# A nanobody against 14 kDa phosphohistidine phosphatase

A helix glutamate, its carboxylate free to accept hydrogen bonds from a binder loop, is the most distinctive residue of this site on 14 kDa phosphohistidine phosphatase. All structures and binding effects here are model predictions, and experiments might show otherwise.

Target sequence: MAAAEAEALGRVADVEIDGGGVFKYVLLRVRPRRAGAAGKEVVRGHGWAEYHADIYDKAAAELERQGLDCECLGGGRISHQHEEKKIHVYGYSVGFGRANHSVTTEKLKAKYPDYEITWADEGY

Starting nanobody: QVQLVETGGGLVQPGGSLRLSCTASGFTFDDHAMNWVRQAPGKGLEWLSGISAVGGRTYYADSVKGRFTISRDNAKNTLYLQMNSLQPDDTAVYFCAKGFVLRGGRFPFYYEGAYWGQGTQVTVSS

Backbone model:
Amino acid sequence: MAAAEAEALGRVADVEIDGGGVFKYVLLRVRPRRAGAAGKEVVRGHGWAEYHADIYDKAAAELERQGLDCECLGGGRISHQHEEKKIHVYGYSVGFGRANHSVTTEKLKAKYPDYEITWADEGY
Amino acid sequence: QVQLVETGGGLVQPGGSLRLSCTASGFTFDDHAMNWVRQAPGKGLEWLSGISAVGGRTYYADSVKGRFTISRDNAKNTLYLQMNSLQPDDTAVYFCAKGFVLRGGRFPFYYEGAYWGQGTQVTVSS
């Protein structure tokens, strides 16, 4: 149980975002179901989502199938300018509040080490 | 298009039981958390219970904990609420709602992405 959940947590991607465009994102805390277990933050952002909750609901269902819980830590928007290698993280979710964009940015820098990545609390 | 149809309401004596059903269509049911809410006459909406997409987590408002049980059958696209020990204060229109479950008191169907059905009347009276 605990070992299988820890292995599942390790396979969860830190970042899954669309390859380009401006879209909503959420910052999630993912944990094994066992109480007190350490977890990690992950970034999910998609243009198909009409609402931040759409991203959260789908991610939560996928993680539950793997024995993992998640909590939404807030949301915002991502501007992903793939051809210019630029990402900007900003805004907030009305329902979930503003994510800590500096945490999101650190995750993005790990996946996109050659990009210019910036963030701001302003915007929507 | 999202459709949620609540059934199973009716008139019941105090102390009685009812089981509500909510049949869903127009979306992938097992990708979404589901909730039950109610509205008593002249009152605002009250969140009662929520269940995660797979059904591994359930949540209850204090007013119904121990008396109500939420469940789902994803193969039948159906959400349930088993209501026991019903009292006159449980008289309300009961709605199922598609959307995420927020611990800490927010009603998800009023914010982002929430949808609800037409409701089913539950009346608890001697």
């Amino acid at each position: 149980m605990a070992a299988a959940e820890a292995e599942a947590l390790g396979r969860v991607a830190d970042v899954e975002i669309d390859g380009g465009g401006v879209f909503k994102y959420v910052l999630l805390r993912v944990r094994p179901r066992r109480a007190g277990a350490a977890g990690k933050e992950v970034v999910r952002g998609h243009g198909w989502a009409e609402y931040h909750a759409d991203i959260y609901d789908k991610a939560a269902a996928e993680l539950e199938r793997q024995g993992l819980d998640c909590e939404c830590l807030g949301g915002g928007r991502i501007s992903h300018q793939h051809e210019e290698k630029k990402i900007h993280v900003y805004g907030y979710s009305v329902g979930f509040g503003r994510a800590n964009h500096s945490v999101t940015t650190e995750k993005l820098k790990a996946k996109y080490p050659d990009y210019e990545i910036t963030w701001a609390d302003e915007g929507y | 298009q999202v459709q949620l149809v609540e059934t199973g309401g009716g008139l019941v004596q105090p102390g009685g039981s009812l089981r509500l059903s909510c049949t869903a269509s127009g979306f992938t049911f097992d990708d979404h958390a589901m909730n039950w809410v109610r509205q008593a006459p002249g009152k605002g909406l009250e969140w009662l219970s929520g269940i995660s997409a797979v059904g591994g987590r359930t949540y209850y408002a204090d007013s119904v904990k121990g008396r109500f049980t939420i469940s789902r059958d994803n193969a039948k696209n159906t959400l349930y609420l088993q209501m026991n020990s019903l009292q006159p204060d449980d008289t309300a229109v009961y709605f199922c709602a598609k959307g995420f479950v927020l611990r800490g008191g927010r009603f998800p169907f009023y914010y982002e992405g929430a949808y609800w059905g037409q409701g089913t009347q539950v009346t608890v009276s001697s």

Numbering is sequential along each chain, not by antibody convention. At the start, that glutamate, target Glu64, hydrogen-bonds to Ser52 and nearby backbone in the binder's CDR2, while binder Arg57 pairs with target Asp69. In CDR1, Asp30 and Asp31 form salt bridges with target Arg65, and Asp31 also reaches target Lys58. CDR3 lies against target Tyr51, Ala53, Tyr56 and Phe96. Every mutation below is in the binder.

## Round 1: Val54Gly and Glu112Asp

Assessed for binding, the Val54Gly, Glu112Asp variant is predicted to bind far less strongly than the starting design, which remains the running best. Beforehand, binder Val54 rests against target Glu64 and Arg65, and binder Glu112 against target Tyr51. Both mutations shorten a contacting side chain, but the variant cannot be placed reliably, so the cause stays open.

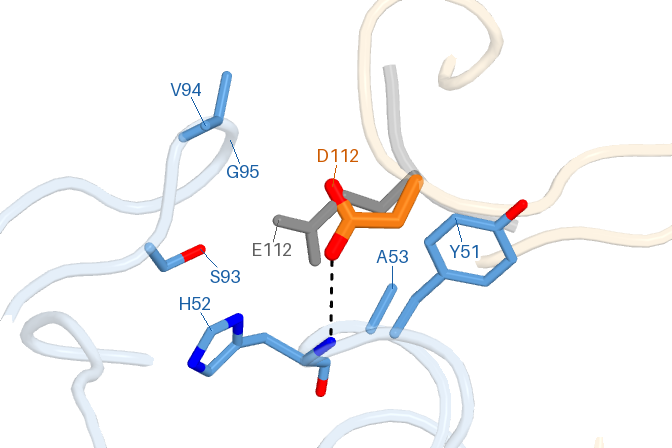
Glu112Asp near target Tyr51, Val94 and Gly95, with the old side chain gray, the new one orange and target residues blue. Only one of the repeated predictions is pictured each time, with dashes for its possible hydrogen bonds; the text follows the consensus of the predictions, so the two can differ.

## Round 2: Asp30Ser and Gly56Asp

Swapped into the running best, Asp30Ser and Gly56Asp severely impair predicted binding and are dropped. Serine cannot keep binder Asp30's salt bridge to target Arg65. Binder Gly56 hydrogen-bonds through its backbone to target Arg33 and Glu64, so an aspartate there may repel the glutamate. With no dependable model of the new complex, this is only inference.

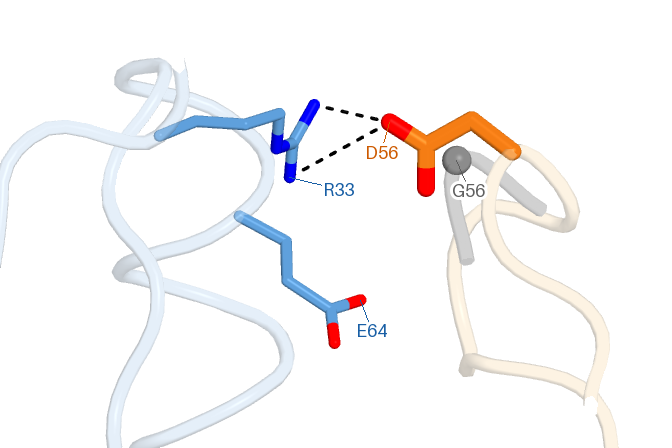
Gly56Asp with target Arg33 and Glu64.

## Round 3: Phe100Lys and Arg106Tyr

The Phe100Lys, Arg106Tyr variant shows a loss in computed affinity and is set aside. Binder Phe100 lies against target Ala53, Tyr56 and Phe96, whereas binder Arg106 has no lasting contact. A charged lysine plausibly suits that largely nonpolar patch poorly, although the variant's placement is uncertain and neither mutation is tested alone.

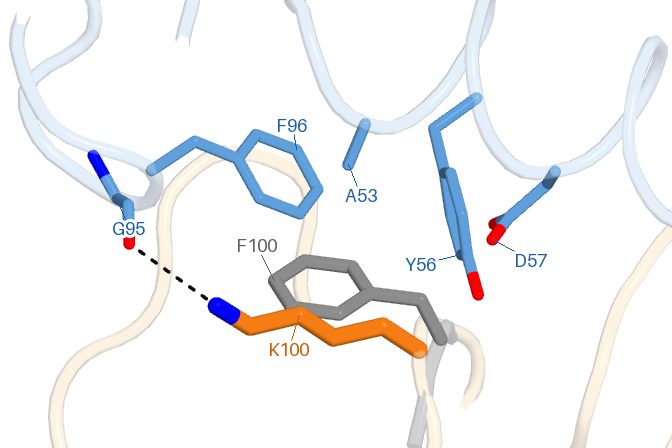
Phe100Lys with target Ala53, Tyr56 and Phe96.

## Round 4: Gly55Asp and Glu112Leu

Per the model, Gly55Asp with Glu112Leu probably lowers affinity sharply, so the starting design stays. Binder Gly55 only grazes target Glu64, and binder Glu112 leans on target Tyr51. No trustworthy arrangement emerges for the variant. Aspartate may bring unwelcome charge beside the target glutamate or restrict the turn, and the leucine could also contribute.

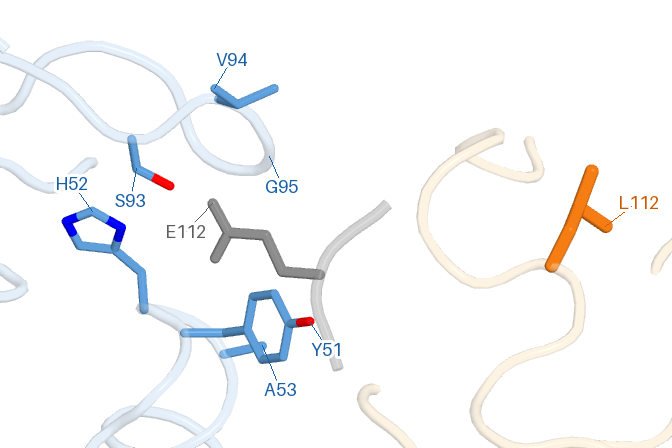
Glu112Leu near target Tyr51, Val94 and Gly95, with the variant laid onto the earlier design's pose.

## Round 5: Asp30Met and Arg57Gln

With Asp30Met and Arg57Gln, the nanobody is expected to bind less strongly than the running best, and neither is kept. Binder Asp30 and Arg57 form salt bridges with target Arg65 and Asp69, respectively. Losing these may outweigh any relief of repulsion between binder Arg57 and target Arg33, though the new contacts cannot be read with confidence.

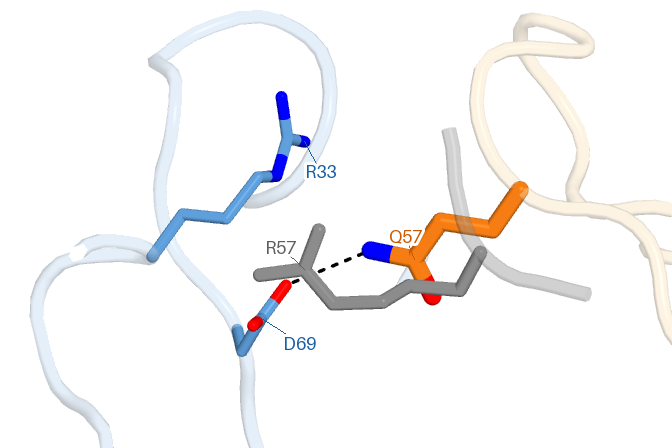
Arg57Gln with target Arg33 and Asp69.

## Round 6: Gly56Ser and Pro108Val

Introduced together, Gly56Ser and Pro108Val boost predicted binding, giving a new running best. Binder Ser56 gives up glycine's backbone bond to target Arg33, keeps the one to target Glu64, and adds packing and a side-chain hydrogen bond to that glutamate. A small hydroxyl donor is a natural partner for a carboxylate.

Binder position 108 has no steady contact before or after, yet CDR3 gains hydrogen bonds: its Leu102 pairs backbone to backbone with target Cys72, and its Gly104 and Gly105 backbones reach target Glu71. Removing proline may let the loop settle differently, so either mutation could be responsible.

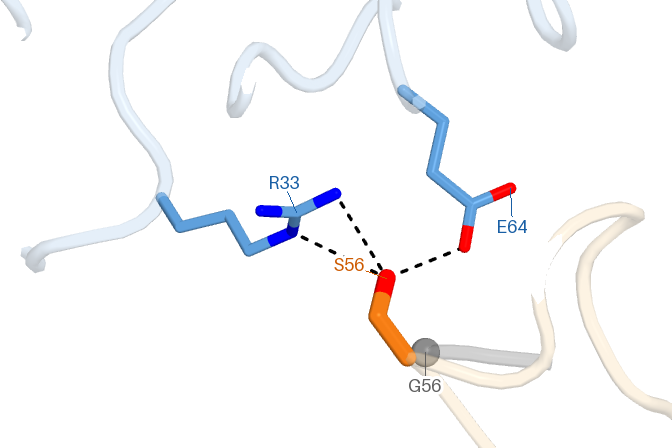
Gly56Ser with target Arg33 and Glu64.

## Round 7: Phe100Glu and Gly104Lys

Modelled against the target, the Phe100Glu, Gly104Lys variant loses affinity and is discarded. Binder Phe100 by now only brushes target Tyr56 and Asp57. Glutamate packs against the tyrosine but brings like charge near the aspartate. Binder Lys104 loses glycine's backbone bond to target Glu71, binder Gly105 loses its own, and binder Val101 leaves target Tyr56. Repulsion and a disturbed turn are both plausible causes.

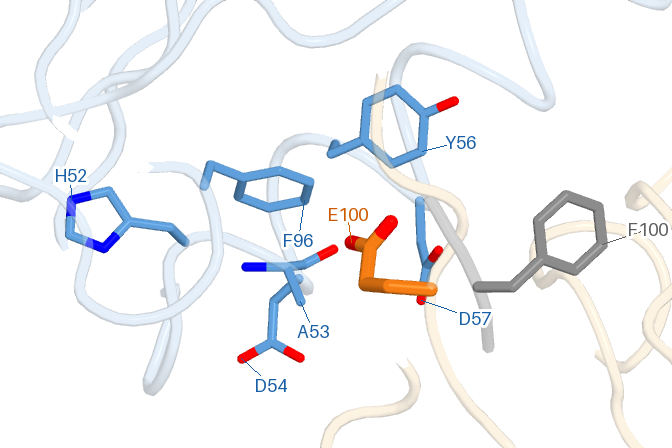
Phe100Glu with target Tyr56, Asp57 and Phe96.

## Round 8: Ser56Gly and Leu102Phe

The model suggests that Ser56Gly with Leu102Phe probably lowers affinity, so binder Ser56 and Leu102 stay. Glycine recovers the backbone bond to target Arg33 but lacks serine's hydroxyl for target Glu64. Binder Phe102 loses the backbone pairing with target Cys72 and finds no steady substitute, while binder Gly105 releases target Glu71. The ring may fit poorly beside the target strand, but both loops lose contacts.

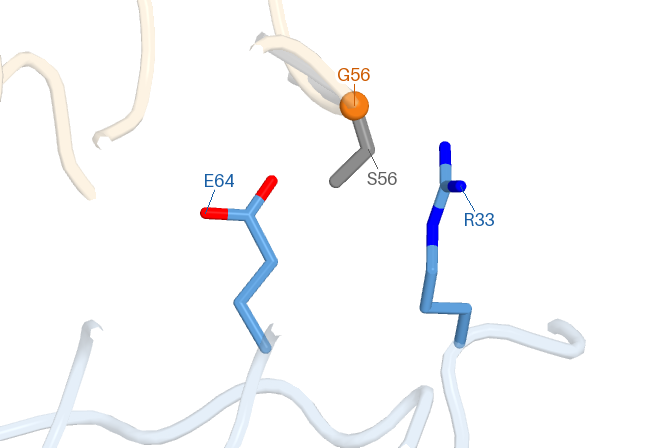
Ser56Gly with target Arg33 and Glu64.

## Round 9: Asp30Ile and Val54Tyr

The variant carrying Asp30Ile and Val54Tyr is predicted to bind less strongly than the running best and is not retained. Binder Tyr54 repeats valine's contacts with target Glu64 and Arg65, finding no new partner for its bulk. Binder Ile30 loses the backbone bond to target Arg65 and just skims target Ala61. Binder Asp31 also loses its salt bridge to that arginine, so a looser CDR1 may explain the result.

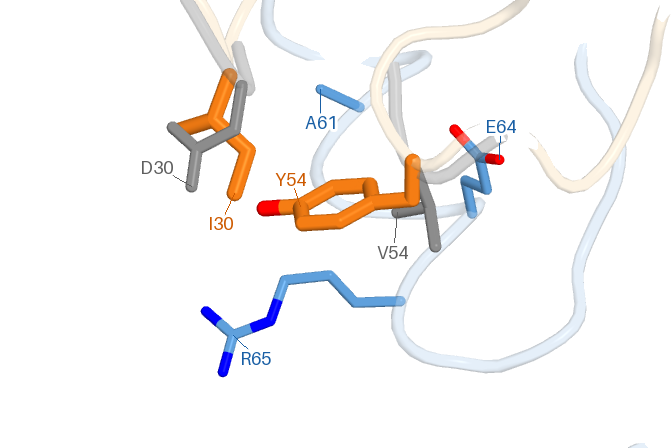
Val54Tyr and Asp30Ile with target Ala61, Glu64 and Arg65.

## Round 10: Asp30Phe and Gly105Arg

Placed in the running best, Asp30Phe and Gly105Arg impair modelled binding and are dropped. Binder Phe30 keeps the backbone bond to target Arg65 and adds packing against it. Binder Arg105, despite its complementary charge, loses glycine's backbone bond to target Glu71 and forms no salt bridge. Binder Gly55 also loses its bond to target Glu64. These losses may outweigh the added packing.

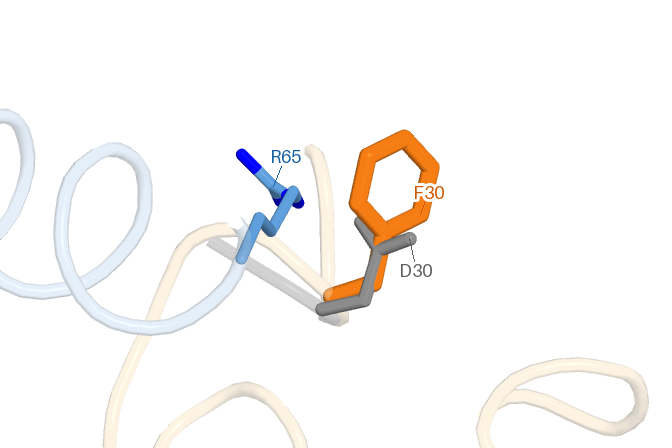
Asp30Phe with target Arg65.

## Round 11: Ser52Asp and Phe100Leu

For Ser52Asp with Phe100Leu, the computed result is a large loss in affinity, and the running best stands. Binder Ser52 hydrogen-bonds to target Glu64, while binder Phe100 has only glancing contact with target Tyr56 and Asp57. Replacing a donor with a negative charge beside the glutamate seems the likelier cause, but the mutations come together and the variant has no reliable placement.

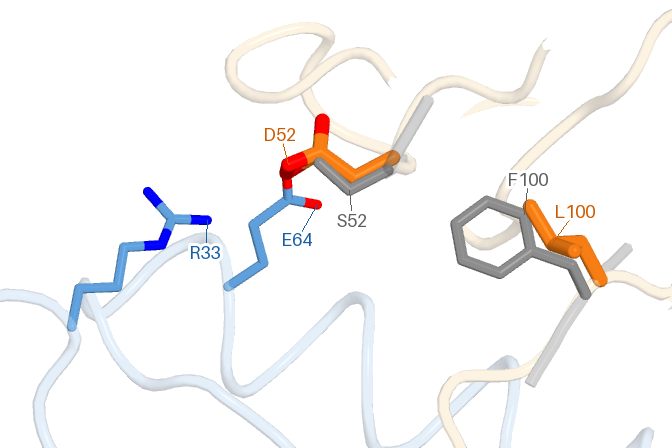
The Ser52Asp, Phe100Leu variant, with target Arg33 and Glu64 drawn.

## Round 12: Leu102Arg and Tyr110Gly

Per the model, Leu102Arg with Tyr110Gly probably boosts affinity, and both are carried forward. Binder Arg102 keeps the backbone pairing with target Cys72, adds a backbone bond to target Tyr56, and lies along target Glu71, forming a salt bridge.

Binder Gly110 surrenders tyrosine's packing against target Ala53, Gly95 and Phe96, and its hydrogen bond to the Gly95 backbone. Meanwhile binder Val108 reaches target Phe96, binder Val101 meets target Cys72, and binder Asp31 pairs with target Lys58. Removing the ring may let CDR3 sit closer, though its share cannot be separated from the arginine's.

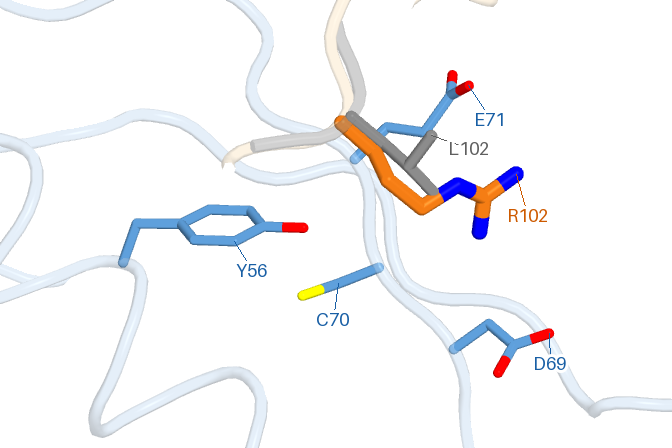
Leu102Arg with target Tyr56, Asp69, Cys70 and Glu71.

## Round 13: His32Ala and Val101Pro

The His32Ala, Val101Pro variant is computed to bind far less strongly than the running best and is rejected. Binder His32 packs against and hydrogen-bonds to target Asp57, and binder Val101 nestles among target Ala53, Tyr56, Cys72 and Phe96. Neither replacement holds a contact. Binder Arg102 also loses its links to target Tyr56 and Glu71, suggesting that proline's constrained backbone displaces its neighbour.

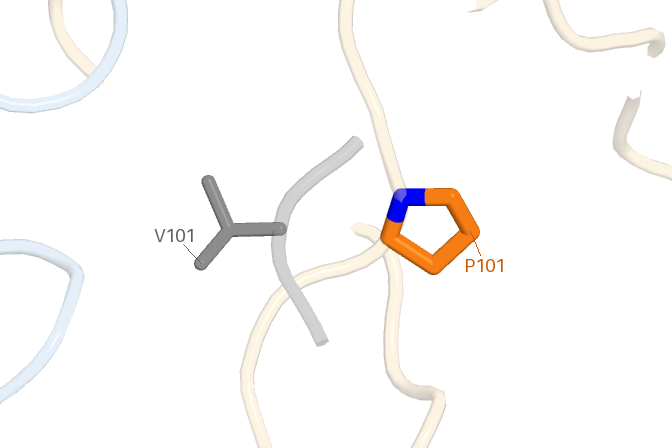
Val101Pro, with the old binder laid onto the new pose and no target residue close enough to draw.

## Round 14: Val54Gly and Arg102Leu

Swapped in together, Val54Gly and Arg102Leu boost predicted binding and make the new running best. Binder Gly54 sheds valine's packing but keeps the backbone bond to target Glu64. Binder Leu102 loses the salt bridge, retains both backbone bonds, and packs against target Tyr56 as well as Glu71.

Binder Phe107 and Tyr111 gain packing with target Tyr56 and Val94, respectively, while binder Asp30 and Asp31 lose their bonds to the target helix. Better nonpolar contact through CDR3 may more than compensate. Val54Gly also appears in the unfavorable pair of round 1, so its partner mutation or the surrounding sequence appears to matter.

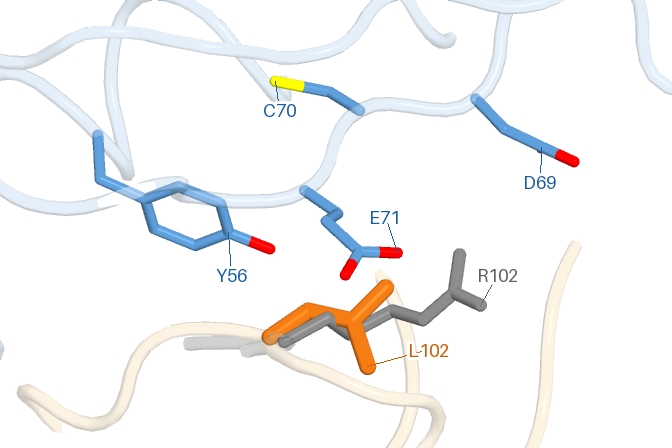
Arg102Leu with target Tyr56, Asp69, Cys70 and Glu71.

## Round 15: Gly104Glu and Tyr111Ala

The Gly104Glu, Tyr111Ala variant shows essentially no change in predicted affinity, and the running best stays. Binder Gly104's backbone bond to target Glu71 and binder Tyr111's packing against target Val94 both dwindle to faint contact, while binder His32 regains a hydrogen bond to target Asp57. That bond may compensate, or the lost contacts may contribute little.

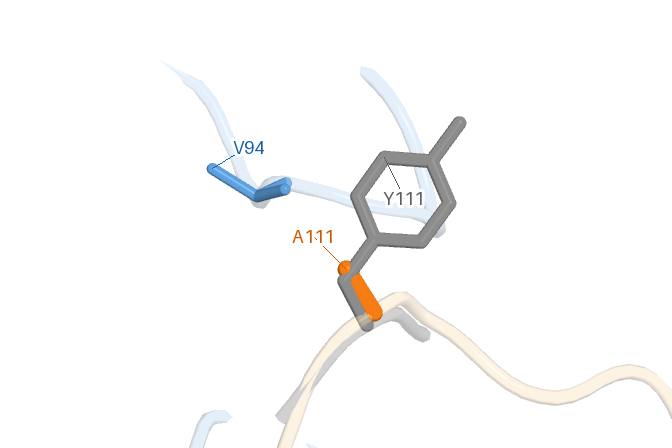
Tyr111Ala with target Val94.

## Round 16: Gly105Tyr and Gly113Tyr

According to the model, Gly105Tyr with Gly113Tyr probably lowers affinity greatly, and neither is adopted. Binder position 105 only grazes target Glu71 before and after, while binder Tyr113 turns a light touch on target Tyr51 into packing. The nanobody shifts: its Asp31 and Phe100 gain contacts, but its His32 stops packing against target Asp57, and its Val101 leaves target Ala53 and Tyr56. The added bulk may pry these apart.

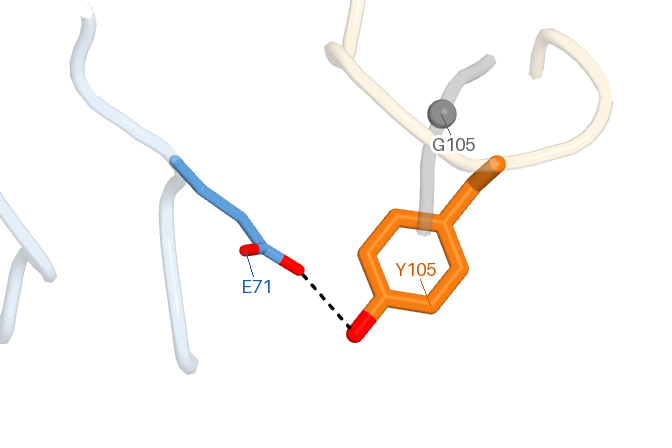
Gly105Tyr with target Glu71.

## The final design: Val54Gly, Gly56Ser, Pro108Val and Tyr110Gly

The overall best comes from round 14. It is predicted to bind far better than the start, with a confidently modelled interface.

Final sequence: QVQLVETGGGLVQPGGSLRLSCTASGFTFDDHAMNWVRQAPGKGLEWLSGISAGGSRTYYADSVKGRFTISRDNAKNTLYLQMNSLQPDDTAVYFCAKGFVLRGGRFVFGYEGAYWGQGTQVTVSS

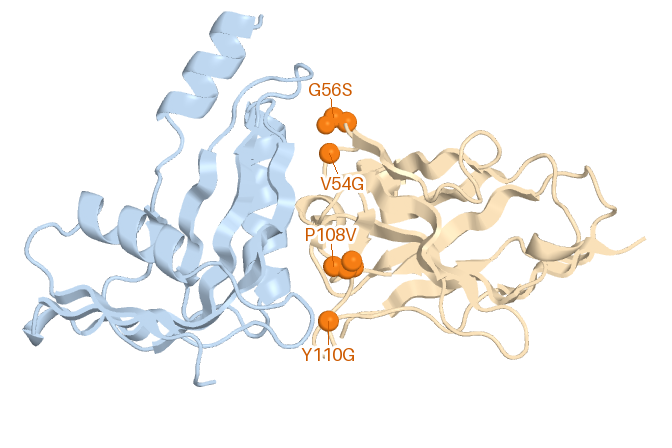
The whole final complex, with the target pale blue, the binder pale orange and side chains that differ from the start as orange spheres.

## What this target wants from a binder

The predictions favor a compact CDR2 that surrounds target Glu64 with hydrogen-bond donors: hydroxyls at binder Ser52 and Ser56, and the backbone of binder positions 53 to 56. Alongside, binder Arg57 supplies a positive partner for target Asp69, and in CDR1 His32 rests against target Asp57.

In CDR3 they favor moderately sized nonpolar side chains. Binder Val101 fills the patch around target Tyr56 and Phe96, and binder Val108 reaches that phenylalanine in designs with Gly110. Binder position 102 pairs with the target Cys72 backbone as either leucine or arginine. The CDR1 salt bridges appear dispensable once CDR3 packs well.

Because mutations come in pairs, the cautions are inferences. The predictions argue against aspartate at binder positions 52, 55 and 56, charge at 100, proline at 101, phenylalanine at 102, and bulky replacements for binder Gly105 and Gly113.